The site on small ribosomal subunit protein bS6, from a Halanaerobiaceae bacterium, poses a problem of mixed chemistry. Its strands and adjoining loops display aliphatic and aromatic side chains among acidic and basic ones, and a 64-residue minibinder has to fit against that patchwork. All structures here are models, and every effect on binding is calculated rather than measured.

Target sequence: MTRLYETAFVLRPDLEEEARDALLERIKGIITDNQGEIVEVDVWGNKKLAYEINKYDTGFYVIMTFKGGTALVKELERNFRILDGVLRSLVINKEG

Starting binder sequence: GPYEVKFDPSGLNSKQLLVIRLVIMRVVEKFRGASREEFIRALNKKLQEAKRELLEEAAAKAAQ

Backbone model:
């Protein structure tokens, strides 16, 4: 069953732009490779939120909206836990 | 008691609120095992700081 999801994730701010862009494309690929559809990619860039993440005082923030099933969400969450360069992530079901 | 969550979400859009949820998750993780009072104090402080930063960045971007 396909649902609308939204994910926010934080990438290491010290990645070179090309490496950061490649990591973002890798994350998009997880969605498209698992029967998903990317609806929107909203790159917020480096943000200094009042909270350290693994010794960094900034992070590169991305918000994506996508459609997919629960198997895709589980695979995406699994990859967020293991991908070098992803500091934090959250996936929510926009439809409840 | 004198320690309660005091976060006001007004003025934040839905995407900013999603990022606020990331901050909450990190505070919960970092302050696991802390007293209730210590946790609530840290949460209130970190949420207010995060809200301020999100709103300031959005305002700076819109002023270009």
């Amino acid at each position: 069953m396909t649902r609308l999801y939204e994910t926010a994730f934080v990438l290491r701010p010290d990645l070179e732009e090309e490496a950061r862009d490649a990591l973002l494309e890798r994350i998009k690929g997880i969605i498209t490779d698992n029967q998903g559809e990317i609806v929107e990619v909203d790159v917020w860039g480096n943000k200094k939120l009042a909270y350290e993440i693994n010794k960094y005082d900034t992070g590169f923030y991305v918000i994506m909206t996508f459609k997919g099933g629960t198997a895709l969400v589980k695979e995406l969450e699994r990859n967020f836990r293991i991908l070098d360069g992803v500091l934090r992530s959250l996936v929510i079901n926009k439809e409840g | 008691g004198p320690y309660e969550v005091k976060f006001d979400p007004s003025g934040l859009n839905s995407k900013q609120l999603l990022v606020i949820r990331l901050v909450i998750m990190r505070v919960v993780e970092k302050f696991r095992g802390a007293s209730r009072e210590e946790f609530i104090r840290a949460l209130n402080k970190k949420l207010q700081e995060a809200k301020r930063e999100l709103l300031e960045e959005a305002a700076a971007k819109a002023a270009q």

## Round 1: L18K

L18K is predicted to weaken binding. In the starting design, Leu18 on the binder's first helix lies against the target's Glu6, Ala8, Leu90 and Ile92. The lysine variant has no reliable pose, plausibly because this mostly nonpolar patch is a costly place to bury a charge.

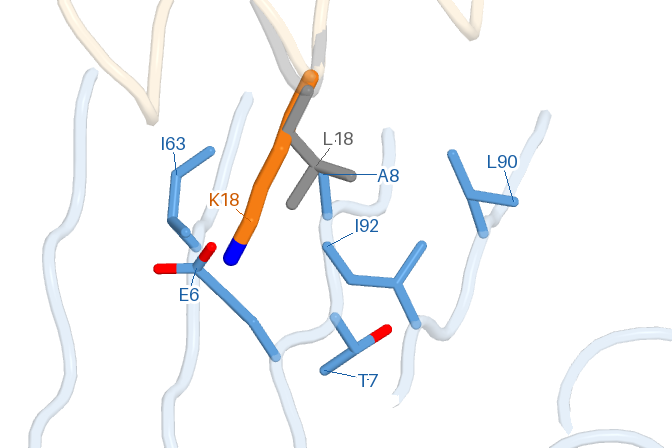
L18K overlaid on the earlier pose near target Glu6, Ala8, Leu90 and Ile92, with the old side chain gray, the new one orange and target residues blue. Throughout, dashed lines are the polar contacts of just the one model drawn; the text follows the consensus of the predictions, so the two can differ.

## Round 2: Q16N

With Q16N, predicted binding is reduced. Binder Gln16 rests on target Trp44, and asparagine keeps the amide but is one methylene shorter. The variant cannot be placed with confidence, and that lone contact does not clearly explain why.

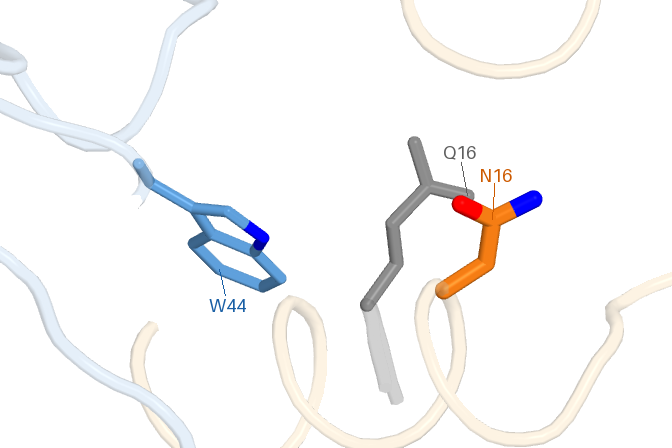
Q16N beside target Trp44.

## Round 3: L22H

The modelled interaction gets weaker with L22H. Binder Leu22 sits in the middle of the interface, against target Ala8, Arg88, Ser89 and Leu90. Histidine leaves the pose uncertain, suggesting that a flat, polar ring substitutes poorly for an aliphatic branch.

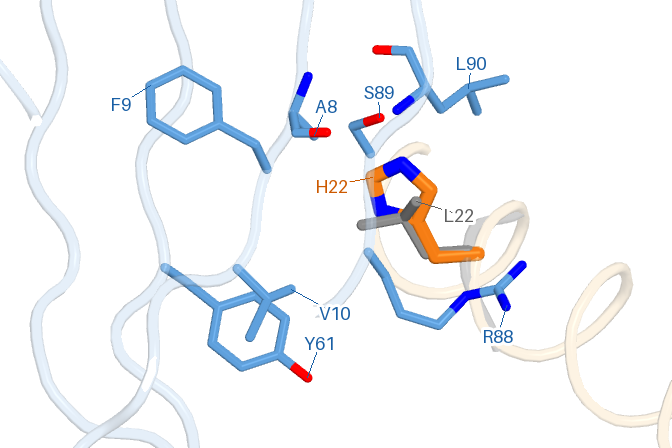
L22H overlaid on the earlier pose near target Ala8, Arg88, Ser89 and Leu90.

## Round 4: K15F

K15F is predicted to be deleterious. Binder Lys15 forms salt bridges with target Glu40 and Asp42 while lying along Trp44 and Ile63. Phenylalanine could supply nonpolar surface but cannot pair with either acid, which may be why no dependable pose emerges.

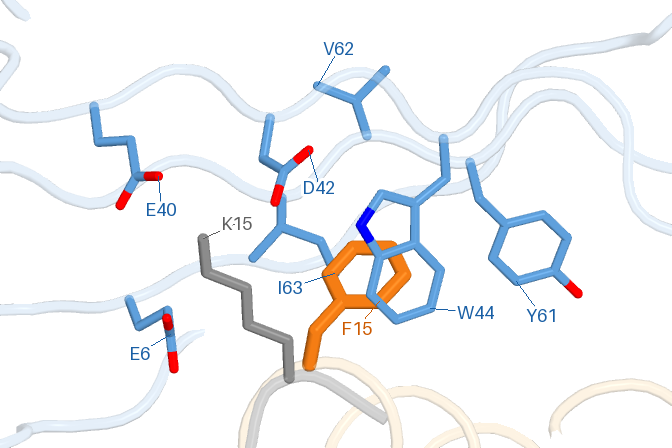
K15F overlaid on the earlier pose near target Glu40, Asp42, Trp44 and Ile63.

## Round 5: L18Y

L18Y brings a predicted loss. Leucine's contacts with target Glu6, Ala8, Leu90 and Ile92 give way to an uncertain arrangement. Tyrosine is uncharged, so its bulk or its hydroxyl may be the difficulty.

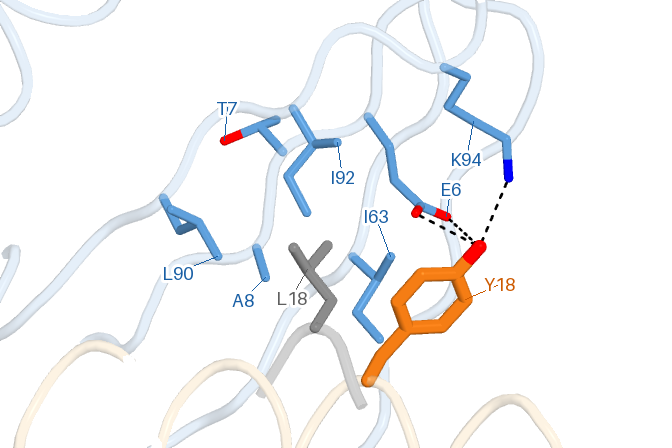
L18Y near target Glu6, Ala8, Leu90 and Ile92.

## Round 6: E29Y

Predicted binding is reduced by E29Y. Binder Glu29, further along the first helix, forms a salt bridge with target Arg88. The tyrosine variant finds no convincing placement, probably because a neutral ring cannot replace that charge pairing.

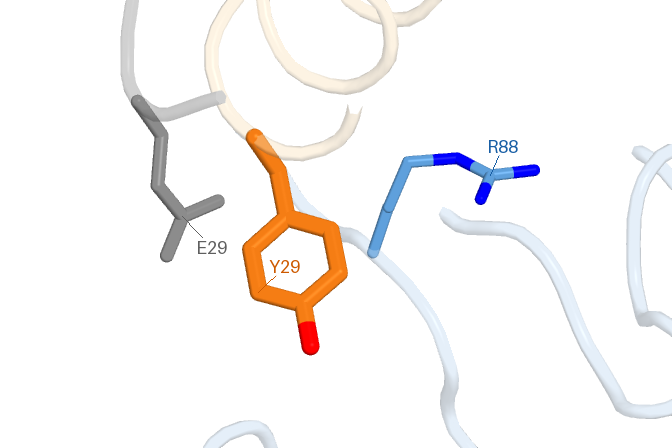
E29Y beside target Arg88.

## Round 7: L22V

L22V is predicted to weaken binding. Valine stays hydrophobic, yet the pose becomes unreliable. It is shorter than leucine and less favorable in a helix, so it may fail to reach the target surface around Ala8 and Leu90.

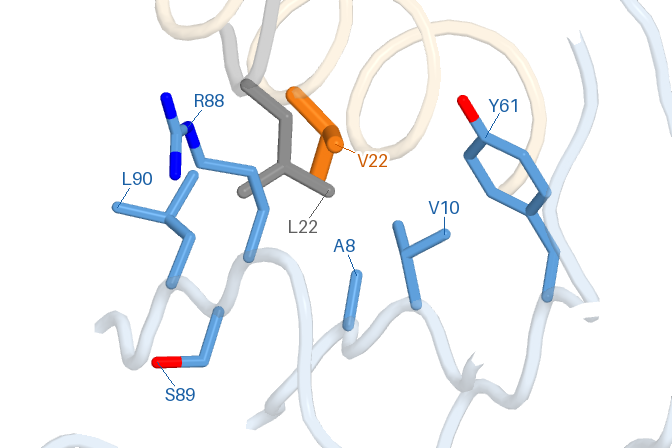
L22V near target Ala8, Tyr61, Ser89 and Leu90.

## Round 8: R21E

R21E makes the modelled interaction weaker. Binder Arg21 touches only target Leu90, and the glutamate variant cannot be docked with confidence. No salt bridge to the target is removed, so the reversed charge may act at longer range or within the binder.

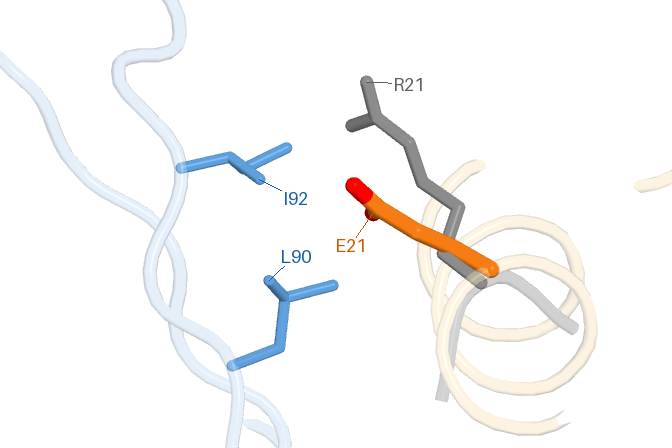
R21E overlaid on the earlier pose near target Leu90 and Ile92.

## Round 9: L18R

The outcome of L18R is a predicted loss. Arginine could in principle pair with target Glu6, but no trustworthy pose results. As with lysine, a long charged side chain seems ill suited to the spot leucine fills beside target Ala8, Leu90 and Ile92.

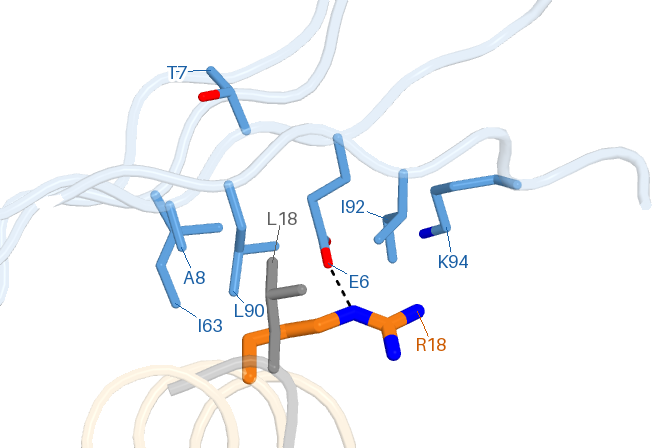
L18R near target Glu6, Ala8, Leu90 and Ile92.

## Round 10: R21I

R21I leaves predicted binding essentially unchanged. Isoleucine keeps arginine's contact with target Leu90, while binder Gln16 loses Trp44 and binder Met25 loses Leu90. A positive charge is apparently not essential here, and the mutation is not kept.

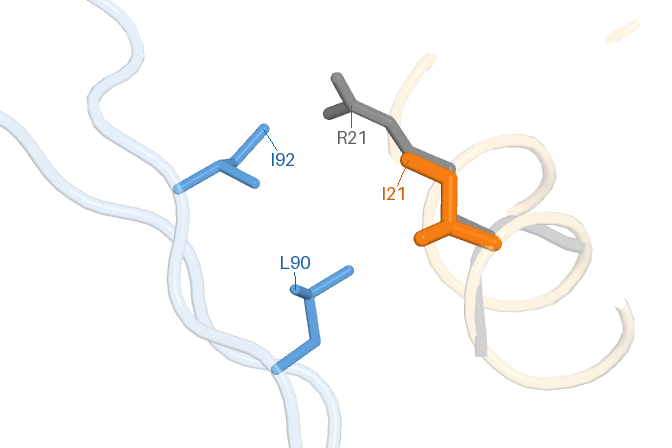
R21I near target Leu90 and Ile92.

## Round 11: L22D

L22D is predicted to be deleterious. Aspartate is short and costly to strip of water, a likely mismatch for leucine's place against target Ala8 and Leu90. Even with target Arg88 nearby, the binder's position becomes doubtful.

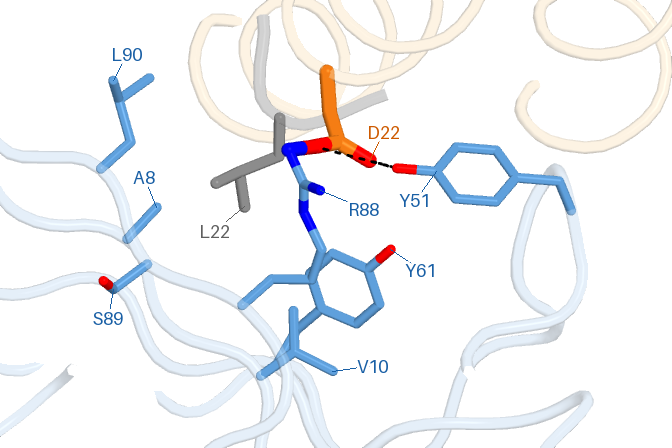
L22D near target Ala8, Arg88, Ser89 and Leu90.

## Round 12: E38T

E38T is predicted to strengthen binding. Position 38 is on the binder's second helix, and neither glutamate nor threonine makes a lasting contact with the target. Direct contacts therefore do not explain the gain. This variant replaces the starting design as the current lead.

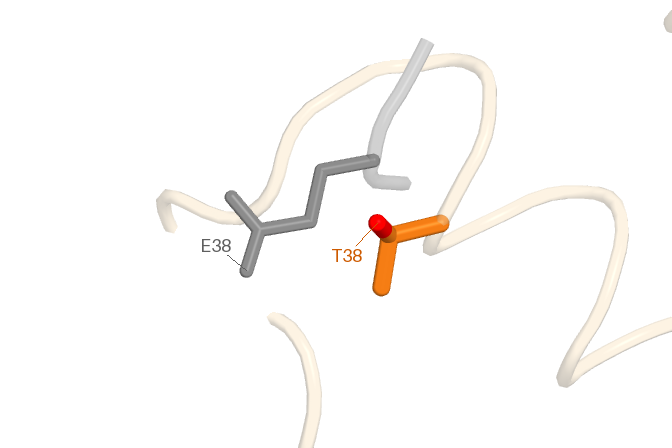
E38T, with no target residue close enough to be drawn.

## Round 13: E29V

Against the current lead, E29V causes a large predicted loss. Valine cannot keep glutamate's salt bridge with target Arg88, and the pose is no longer secure. Like tyrosine, it removes the negative charge, the probable common cause.

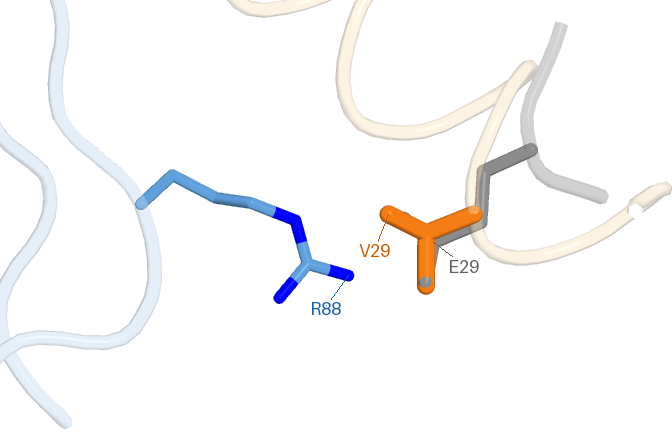
E29V beside target Arg88.

## Round 14: L22Q

With L22Q, the modelled interaction gets much weaker. In the current lead, binder Leu22 meets target Ala8, Tyr61, Ser89 and Leu90. Glutamine is similar in size but gives no credible pose, so this position seems to need nonpolar character as well as reach.

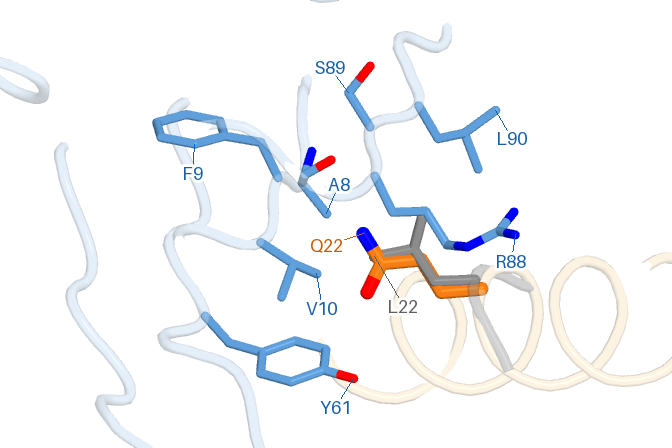
L22Q overlaid on the earlier pose near target Ala8, Tyr61, Ser89 and Leu90.

## Round 15: L18N

Predicted binding is sharply reduced by L18N. Binder Leu18 now touches target Thr7 as well as Glu6, Ala8, Leu90 and Ile92. Asparagine resembles leucine in outline, but the variant's placement is uncertain, which again points to a need for hydrophobic packing.

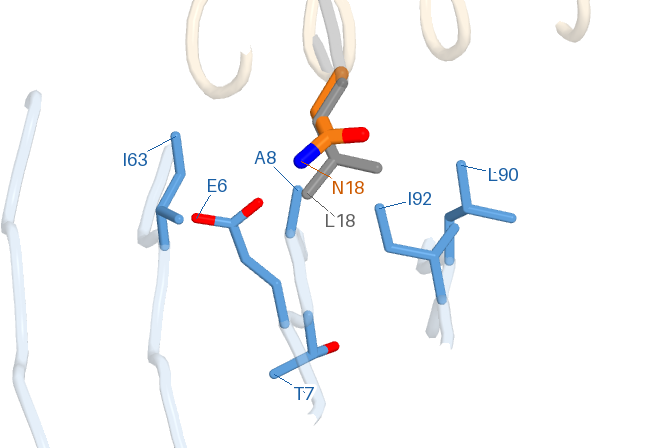
L18N overlaid on the earlier pose near target Thr7, Ala8, Leu90 and Ile92.

## Round 16: R21K

R21K is predicted to be beneficial. Lysine lies against target Leu90 as arginine does. Elsewhere, binder Lys46 on the second helix packs against target Ala50 and hydrogen-bonds to its backbone, contacts present at the start but missing from the current lead. Meanwhile binder Gln16, Leu22 and Val23 lose touch with target Trp44, Ala8 and Leu49, respectively.

The gain may come from a small shift in how the binder sits, since the local contact does not account for it. R21K joins E38T in the current lead.

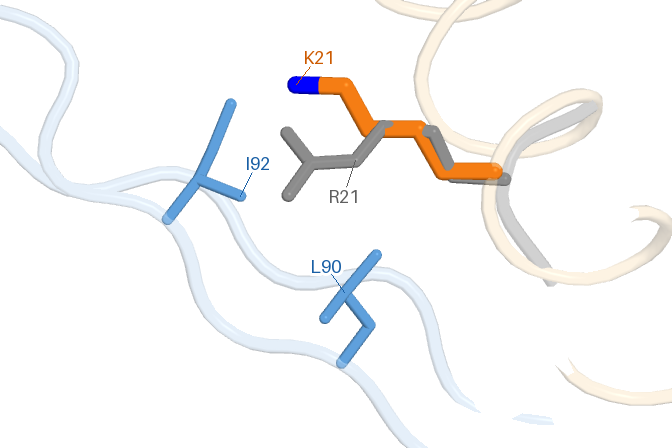
R21K near target Leu90 and Ile92.

## Round 17: V19Y

Predicted binding is improved by V19Y. Binder Val19, on the first helix, touches target Trp44 and Tyr61. Tyrosine keeps both and also reaches Lys47, and its broad ring probably covers this aromatic patch more fully.

Elsewhere, binder Ser14 gains a hydrogen bond to target Glu6, binder Lys15 packs against Asp42 and binder Leu22 meets Tyr61, while binder Val23 leaves Ala50. V19Y is carried forward with E38T and R21K.

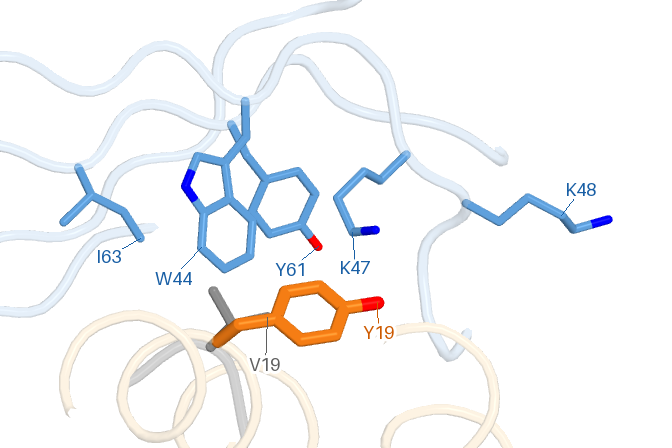
V19Y near target Trp44, Lys47 and Tyr61.

## Round 18: E29Q

E29Q is predicted to weaken binding greatly. Glutamine keeps glutamate's shape and can hydrogen-bond, but it cannot form the salt bridge with target Arg88, and the pose becomes unreliable. This is the clearest sign that the charge itself matters.

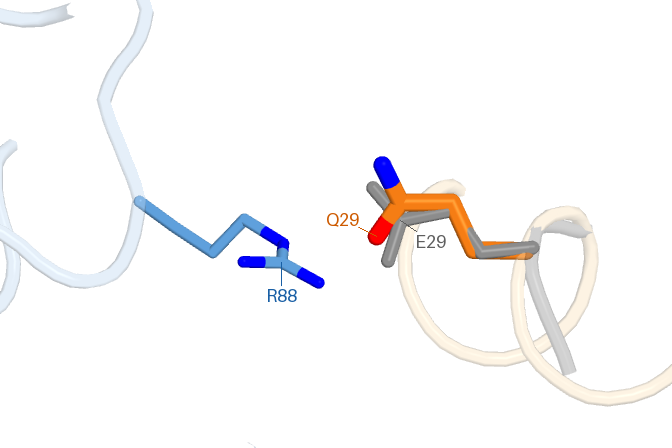
E29Q overlaid on the earlier pose beside target Arg88.

## What this target wants from a binder

The best design overall is V19Y+R21K+E38T, with a confidently modelled interface and predicted binding far stronger than at the start.

Final binder sequence: GPYEVKFDPSGLNSKQLLYIKLVIMRVVEKFRGASRETFIRALNKKLQEAKRELLEEAAAKAAQ

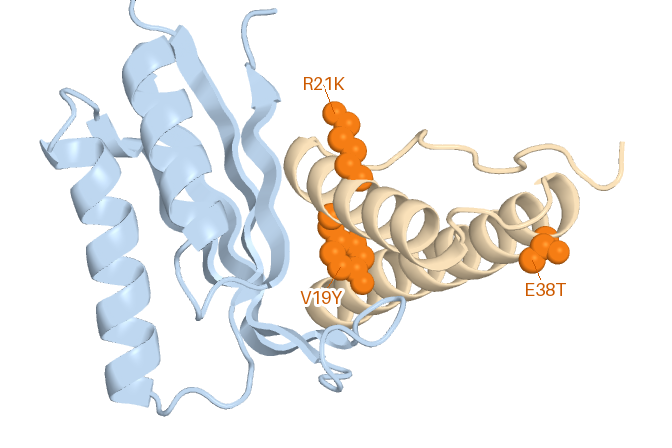
The final complex, with the target pale blue, the binder pale orange and the side chains changed by V19Y+R21K+E38T as orange spheres.

The predictions favor a helix with a hydrophobic middle and a complementary charge toward each end. Binder positions 18 and 22 do best with leucine, covering the target surface around Ala8 and Leu90. Position 19 favors tyrosine over valine against target Trp44, Lys47 and Tyr61. On either side, binder Lys15 pairs with target Glu40 and Asp42, and binder Glu29 with Arg88.

Lysine is the best residue tried at binder position 21, and threonine is preferred to glutamate at 38, both for unclear reasons. The final model also has binder Ser14 hydrogen-bonding to target Glu6 and Lys94, binder Arg26, Val27, Lys30, Phe31 and Lys46 gathered around Tyr51, and binder Leu54 and Glu57 meeting Trp44 and Lys47. No mutation tests those binder positions.

The predictions argue against polar, charged or aromatic replacements for either leucine, against shortening Leu22 or Gln16, against an acid at position 21, and against removing the charge at 15 or 29.